Binder design against a bacterial PaaI family thioesterase

The target is a bacterial thioesterase of the PaaI family, and the binder is a 73-residue minibinder.

Target sequence: MINRPEIMEGIRRHIQHIGGQENLKILEIEPGHARLSIEVPKEALNLYGNAHGGFLFSLCDIAAGMSTYACEVTNVTQCAGINFVRGINSGTIYVESNIVYKGRHTAVCRVDITGEEEELLVTGNFTMFLGKEI

Starting binder: SLEINMAEIFEVARDAAAENLSLEEALERLLERARRRLGIDDPNYGPSPAQQRYVLHMLRGNTAAAKAEQENQ

Here is the predicted structure of the unmutated complex.
């Protein structure tokens, strides 16, 4: 454990402020399932006026972690693949993660982001490495 | 399930660090804040068990981070 306040502050800011995630709303969490929403913040837009892929990826990662944690296991993302199928520049988006496979050491989540009219914006799969049971 | 904003978790964790709240006290403050925001009068209305475990996990980690920040001021 590094006892260096300037380093710990940098890590904390990185986790807490990436992409304006503080405005994320937790709608549902159940074993193997999570549903979130967020109004797309202006800070998340790229030069073309669309939400950055990294911002959208971060939301998917959070949802996958929540759905897996709800199964009472610690977890970290091992790998992921996502497809950005439609851009978005404003409004509320919904992130939903569902576990489609869970073994002793891994879980695979299907994660989707949809817009206000349920149009698909992002779809992908996250493989979570499972740690200690809680 | 009770709708909870991540900003509420961060704010309550900071308060918990400053006031030395227990984890249970921090959770109750968070739930009261969320219910007030949503106009829910039932004080027993709350998150699902899974949602509560996740929220407690987040409160524990963010309170620890806020306490570490205070020690370095």
């Amino acid at each position: 454990m590094i006892n260096r306040p300037e380093i710990m502050e940098g890590i904390r800011r990185h986790i807490q402020h990436i992409g304006g995630q503080e405005n994320l709303k937790i709608l549902e969490i159940e074993p193997g399932h999570a549903r979130l929403s967020i109004e797309v913040p202006k800070e998340a837009l790229n030069l073309y006026g669309n939400a950055h892929g990294g911002f959208l990826f971060s939301l998917c990662d959070i949802a996958a972690g929540m759905s897996t944690y709800a199964c009472e296991v610690t977890n970290v993302t091992q790998c992921a693949g996502i497809n950005f199928v439609r851009g978005i520049n404003s409004g509320t988006i919904y992130v939903e993660s569902n576990i489609v496979y869970k073994g002793r050491h891994t879980a695979v989540c299907r994660v989707d982001i949809t817009g206000e009219e349920e149009e698909l914006l992002v779809t992908g799969n996250f493989t979570m490495f499972l740690g200690k049971e809680i | 399930s009770l709708e909870i904003n991540m900003a509420e978790i961060f704010e309550v964790a900071r308060d918990a660090a400053a006031e030395n709240l227990s984890l249970e006290e921090a959770l109750e403050r968070l739930l009261e804040r969320a219910r007030r925001r949503l106009g829910i009068d039932d004080p027993n209305y709350g998150p699902s068990p899974a949602q509560q475990r996740y929220v407690l996990h987040m409160l524990r980690g963010n309170t620890a981070a806020a306490k570490a920040e205070q020690e370095n001021q």

The starting site covers the target's loop at E22 and L24, the strand from K25 to E30, and a helix carrying M66, Y69 and A70. The binder meets it mainly with its N-terminal loop, first helix and third helix.

Every structure and binding outcome here is computed, not measured. Each candidate mutates the working design, the best binder so far, and is compared with it.

1. Is L2I likely to gain or lose affinity? Binder L2, in the N-terminal loop, only grazes target I26. Likely neither; predicted affinity holds. Isoleucine brushes target I26 and L27, while binder Q51 loses touch with target I26. Exchanging similar hydrophobic side chains at the fringe seems to matter little.

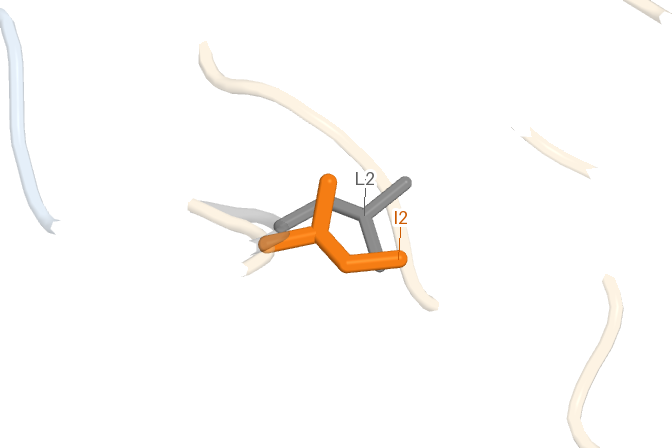
Close-up of L2I, with the old side chain gray and the new one orange; target residues, blue in these views, are too distant to appear here. The close-ups each come from a single predicted structure, whose polar contacts are dashed; the description keeps to bonds found in a majority of the models.

2. Does A50K compromise binding? Binder A50, in the third helix, rests against target I29, E30 and A70. Yes, predicted binding is severely compromised. No reliable bound arrangement emerges, probably because a long, charged lysine cannot fit where a methyl group sits snugly.

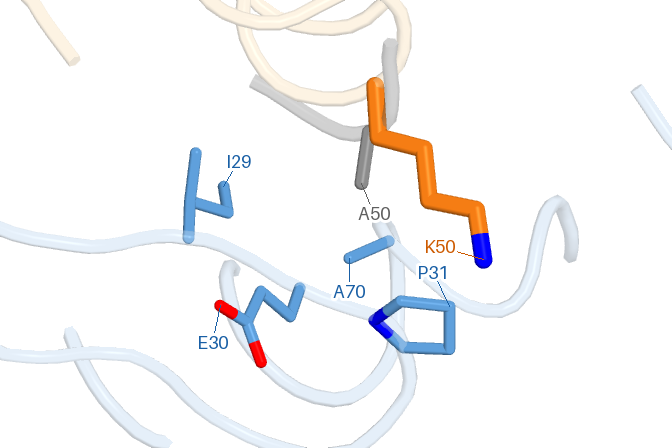
A50K beside target I29, E30, P31 and A70.

3. If M6H were built, would it beat the working design? Binder M6, in the first helix, lies against target E22, L24 and I26, with a backbone hydrogen bond to L24. Probably not; it is predicted to fall far short. The binder has no convincing placement, which suggests that a polar imidazole suits this largely hydrophobic patch poorly.

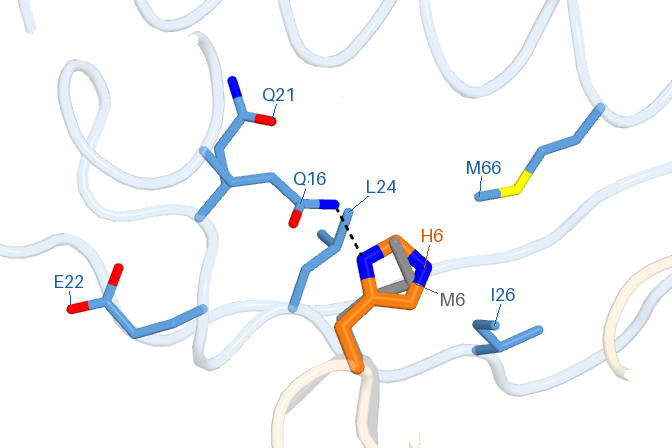
M6H among target Q21, E22, L24, I26 and M66.

4. Do A50N and H57F together make a better binder? Binder A50 touches target I29, E30 and A70, and H57, further along the third helix, touches target Y69. No, a much worse one in the prediction. The docking becomes uncertain. Crowding at position 50 would echo the lysine result, but either mutation could be responsible.

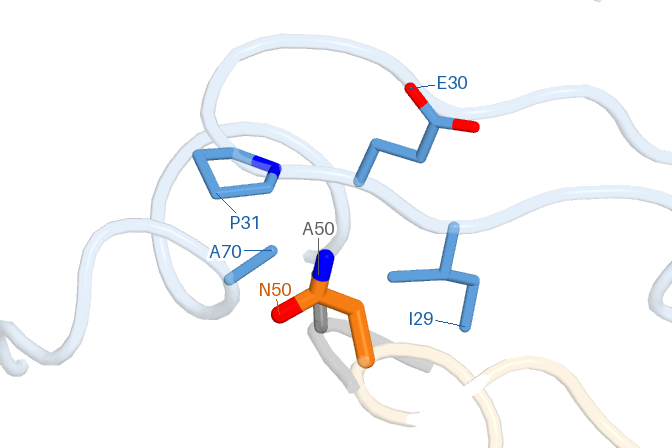
A50N near target I29, E30, P31 and A70.

5. Would Q51R with A65S raise or lower predicted affinity? Both lie in the third helix, where Q51 contacts target I26 and I29 and A65 has no steady partner. Affinity is expected to drop sharply. No dependable complex is predicted. A charged arginine against the isoleucines is a plausible cause, though the serine's share cannot be separated.

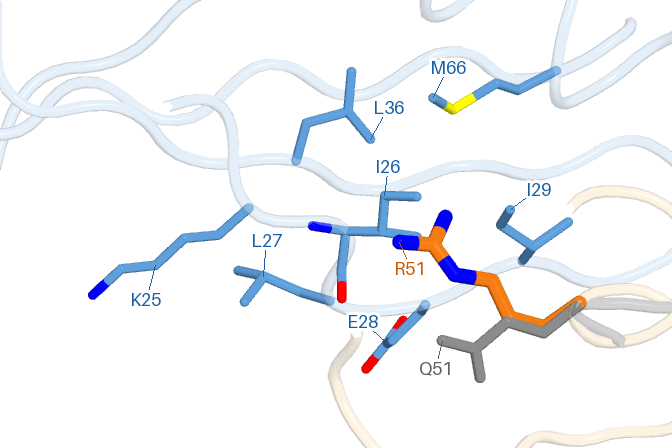
Q51R laid onto the earlier design's pose, near target I26, E28 and I29.

6. Is binding harmed by F10Y? Binder F10, in the first helix, leans on target E22. No, modelled binding is intact, at about the same level. Tyrosine keeps that contact and also reaches target H17. There seems to be room for its hydroxyl, but no clear benefit, so the working design keeps phenylalanine.

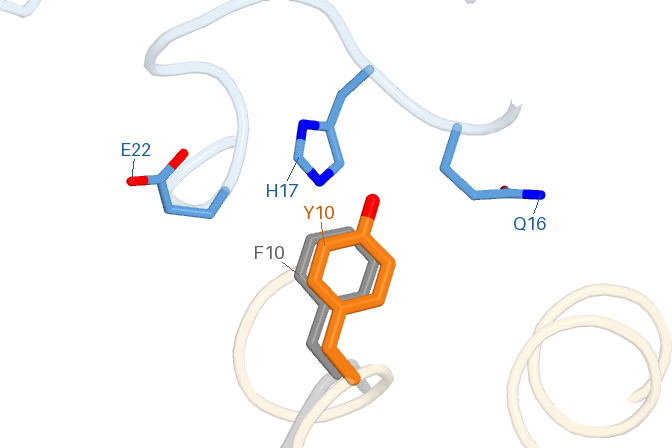
F10Y with target Q16, H17 and E22.

7. Would an S48N candidate outperform the working design? Binder S48, in the loop before the third helix, hydrogen-bonds to the backbone of target I29. Probably not; it is expected to fall short. Its position on the target becomes unclear. Asparagine can also form hydrogen bonds, but its extra length may spoil the geometry that serine achieves.

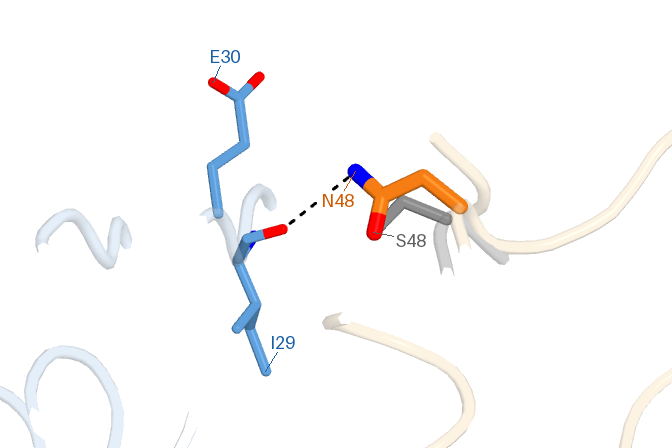
S48N next to target I29 and E30.

8. Does E3S improve the binder? Binder E3, in the N-terminal loop, lies against target K25 and L27 and forms a salt bridge with K25. No, it is predicted to be much worse. The binder finds no trustworthy position. Serine lacks both the charge and the reach of glutamate, and either loss could loosen the hold on the target strand.

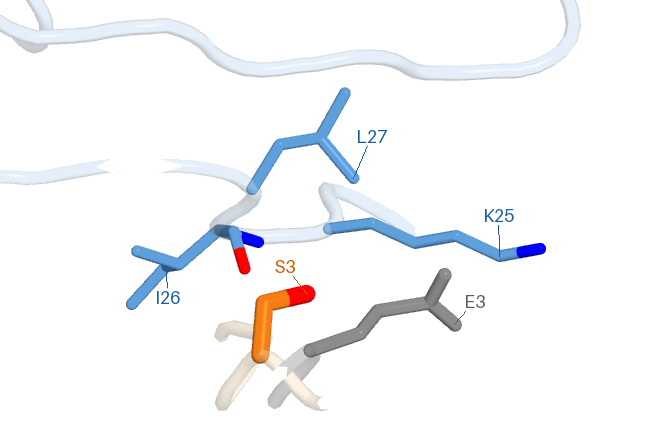
E3S laid onto the earlier design's pose, beside target K25, I26 and L27.

9. Is A50V with A65S likely to gain or lose affinity? Binder A50 sits against target I29, E30 and A70, while A65 makes no lasting contact. It is predicted to lose a great deal. No well-defined complex results. Every larger residue tried at position 50 has fared badly, suggesting too little room even for valine, although A65S may contribute.

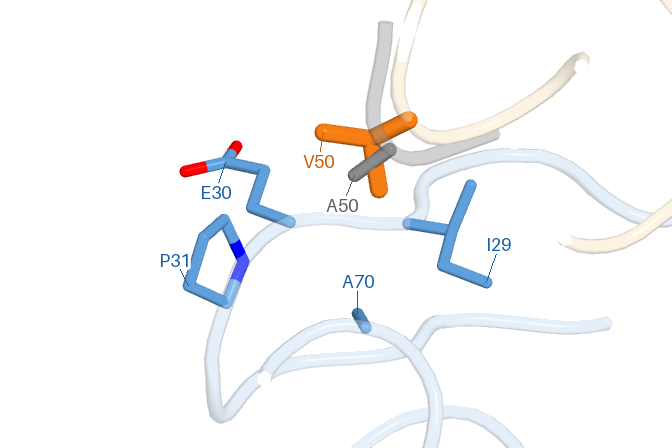
A50V facing target I29, E30, P31 and A70.

10. Does H57N compromise binding? Binder H57 rests on target Y69. No, computed binding is about unchanged. Asparagine touches the same tyrosine, so this contact apparently does not need a ring. The working design retains histidine.

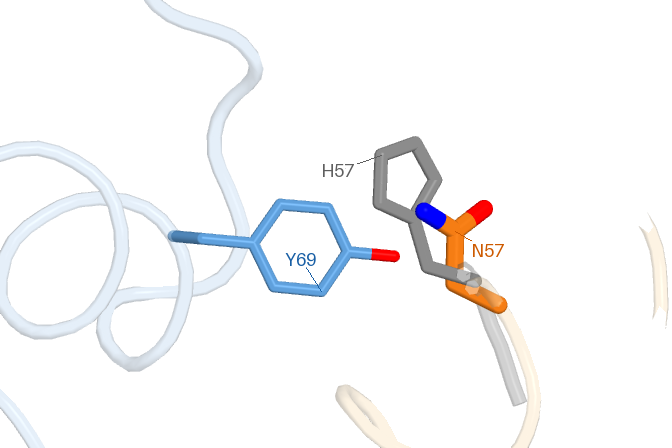
H57N against target Y69.

11. If Y54F were made, would it be expected to bind better than the working design? Binder Y54, in the third helix, nestles among target I26, I29, M66 and Y69. Probably not; the prediction is plainly worse. The bound arrangement is no longer reliable. Only the hydroxyl is removed, so it appears to matter, though the contacts do not explain why.

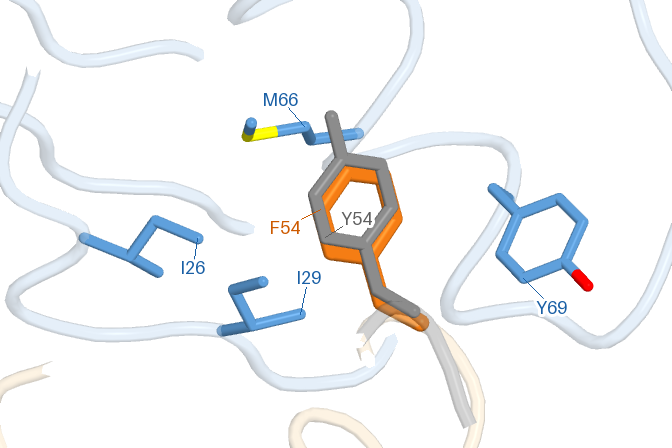
Y54F among target I26, I29, M66 and Y69.

12. Does Q51M make a better binder? Binder Q51 lies against target I26 and I29. Yes, it is predicted to. Methionine keeps those contacts and adds target E28. A flexible, nonpolar chain of similar length probably suits the isoleucines better than a polar amide does. Q51M joins the working design.

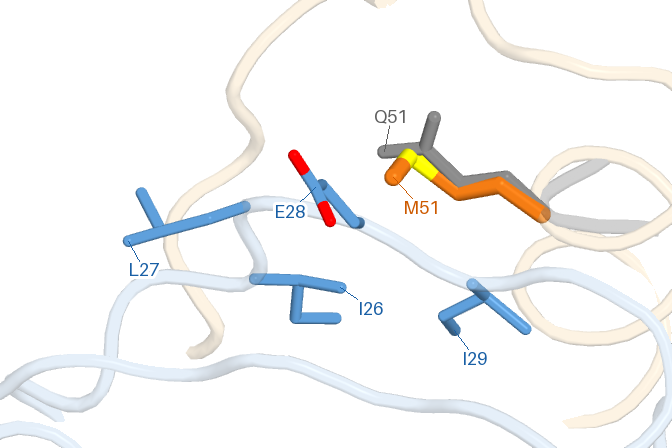
Q51M along target I26, L27, E28 and I29.

13. Would F10Y with R14V raise or lower predicted affinity? Both are in the first helix, where F10 touches target E22 and R14 has no consistent partner. Affinity is expected to rise. Tyrosine now contacts target I15, H17 and E22, hydrogen-bonding to H17, and valine meets target I7 and M8. Binder D15 gains a salt bridge to target R4, while binder A66 and E69 reach target I11 and G10, respectively. The interface thus spreads along the target's N-terminal helix, whose hydrophobic face may welcome valine more than arginine. F10Y alone was neutral earlier, but R14V is never tested alone, so the gain belongs to the pair. Both are carried forward.

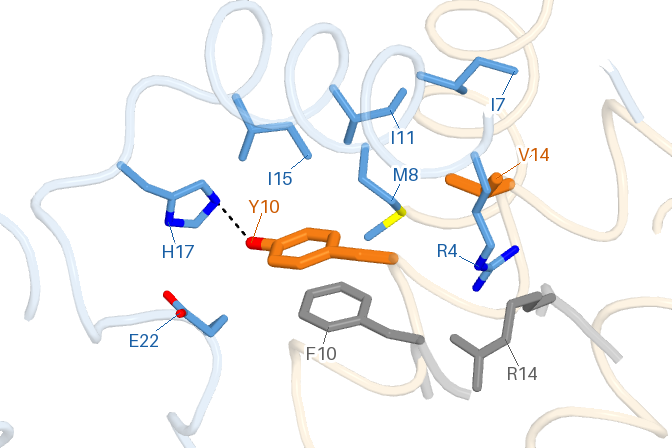
F10Y and R14V with target R4, I7, M8, I15, H17 and E22.

14. Is binding harmed by D15Q? Binder D15, in the first helix, forms the salt bridge with target R4. Yes, predicted binding suffers greatly. Glutamine touches target I2 instead, as does binder V14, and binder E3 loses its packing and salt bridge with target K25. The negative charge may help hold the whole binder in register.

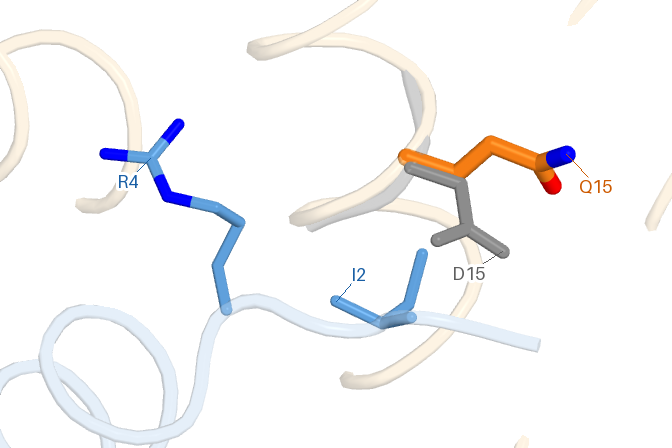
D15Q near target I2 and R4.

15. Would an N5I candidate beat the working design? Binder N5, just before the first helix, only skims target L24 and K25. Probably not; it is expected to fall far short. The complex cannot be placed with confidence. Such faint contacts do not explain the loss; asparagine may cap the start of the binder's helix, which isoleucine cannot do.

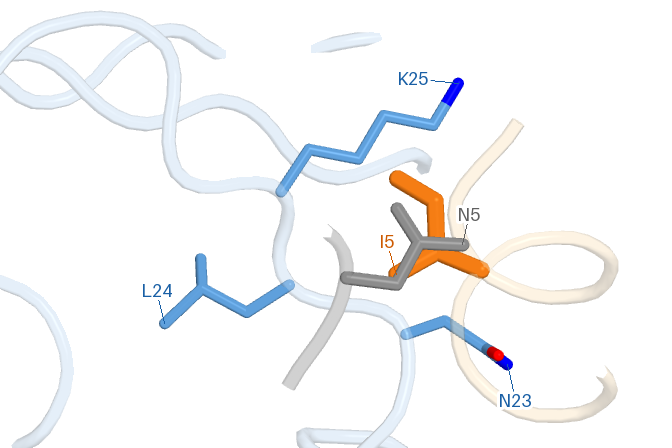
N5I laid onto the earlier design's pose, near target N23, L24 and K25.

16. Does S1N improve the binder? Binder S1, at the tip of the chain, lightly brushes target L27. No, it is predicted to be about the same. Asparagine settles against target E28, but a contact from a presumably mobile terminus seems to add little. Serine stays.

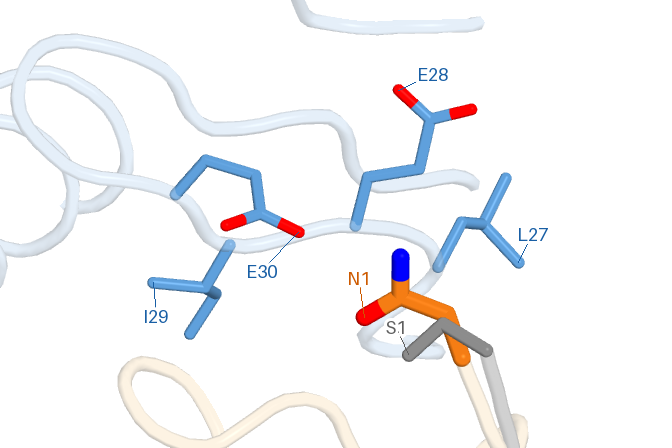
S1N beside target L27, E28, I29 and E30.

17. Is M6F likely to gain or lose affinity? Binder M6 contacts target E22, L24 and I26, with its backbone bonded to L24. Likely neither; computed affinity holds. Phenylalanine preserves all this and extends to target I62 and M66, while binder E3 loses its salt bridge to target K25. These changes may offset each other. Since this ring fits, histidine's problem was probably polarity rather than size. Methionine is retained.

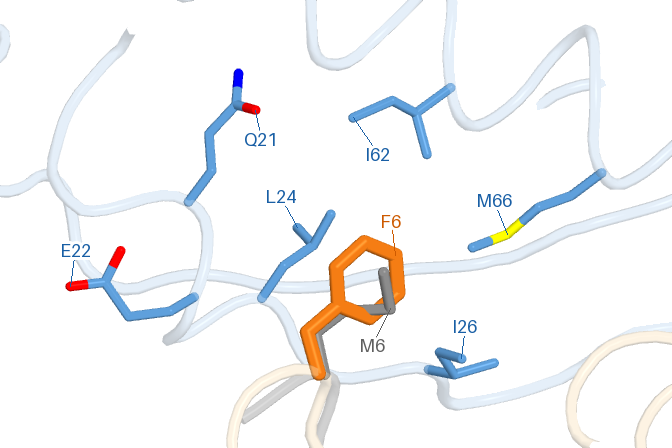
M6F among target E22, L24, I26, I62 and M66.

18. Does A66F compromise binding? Binder A66, in the third helix, touches target I11. No, modelled binding stays about level. Phenylalanine lies on target G10 and I15 instead. Binder E11 picks up target I2 and binder E69 picks up target H14, but binder V14 loses target M8. The interface seems to rearrange around the ring with no net gain, and alanine stays.

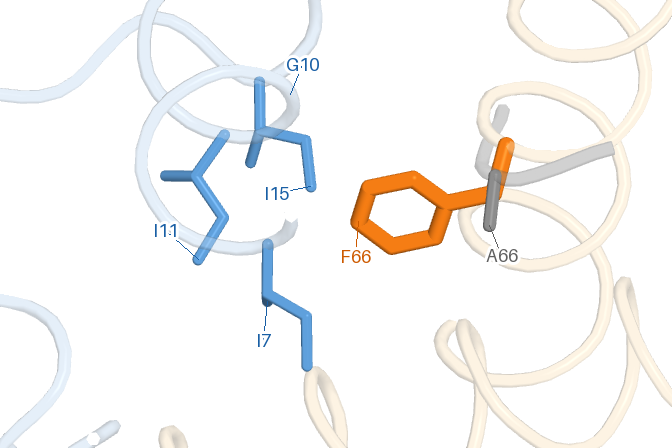
A66F near target I7, G10, I11 and I15.

19. If Y54K and E69S were combined, would they beat the working design? Binder Y54 contacts target I26, I29, M66 and Y69, while binder E69, late in the third helix, touches target G10 and forms a salt bridge with target R13. Probably not; the prediction is far worse. No credible docking remains. Putting a charge in a hydrophobic pocket and removing a salt bridge could each do harm, and their effects cannot be separated.

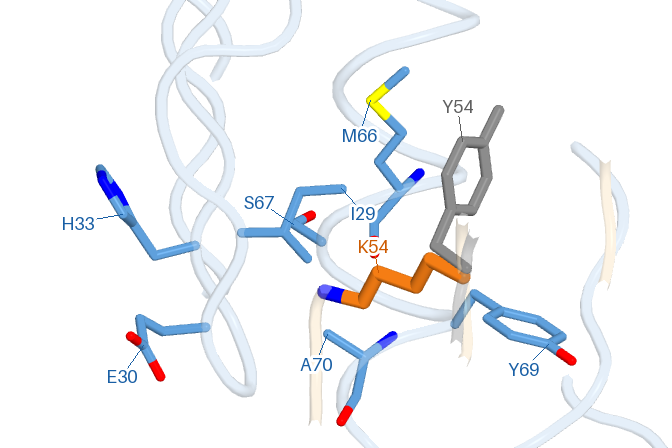
Y54K laid onto the earlier design's pose, near target I29, M66, Y69 and A70.

The best design overall is candidate 13, which carries F10Y, R14V and Q51M. It is predicted to bind far better than the starting design, with a confidently modelled interface.

Final binder: SLEINMAEIYEVAVDAAAENLSLEEALERLLERARRRLGIDDPNYGPSPAMQRYVLHMLRGNTAAAKAEQENQ

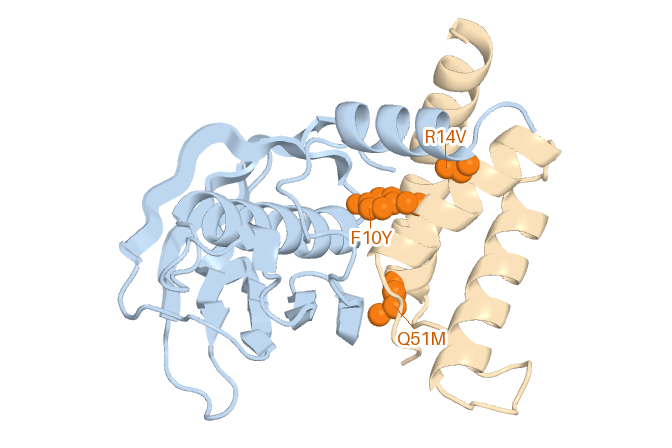
The whole final complex, with the target pale blue, the binder pale orange and the side chains that differ from the start as orange spheres.

What does this target want from a binder? The predictions favor nonpolar packing around target L24, I26, I29 and M66, supplied by methionine or phenylalanine at binder position 6, methionine at 51 and tyrosine, with its hydroxyl, at 54. Backbone hydrogen bonds from binder I4, M6 and A7 line this patch. Near target I29, small residues are favored: serine at binder position 48 and alanine at 50.

The predictions also favor reaching the target's N-terminal helix with binder Y10 and V14 together, keeping acidic binder E3 and D15 opposite target K25 and R4, and preserving binder N5. Binder R53 and E69 form salt bridges with target E72 and R13, though neither is tested alone. Binder positions 1, 2, 57 and 66 tolerate the single mutations tried. The changes to avoid are bulk at binder positions 48 and 50, histidine at 6, loss of the acids at 3 and 15, and probably positive charge at 51 or 54. Extra contacts alone do not guarantee better predicted binding.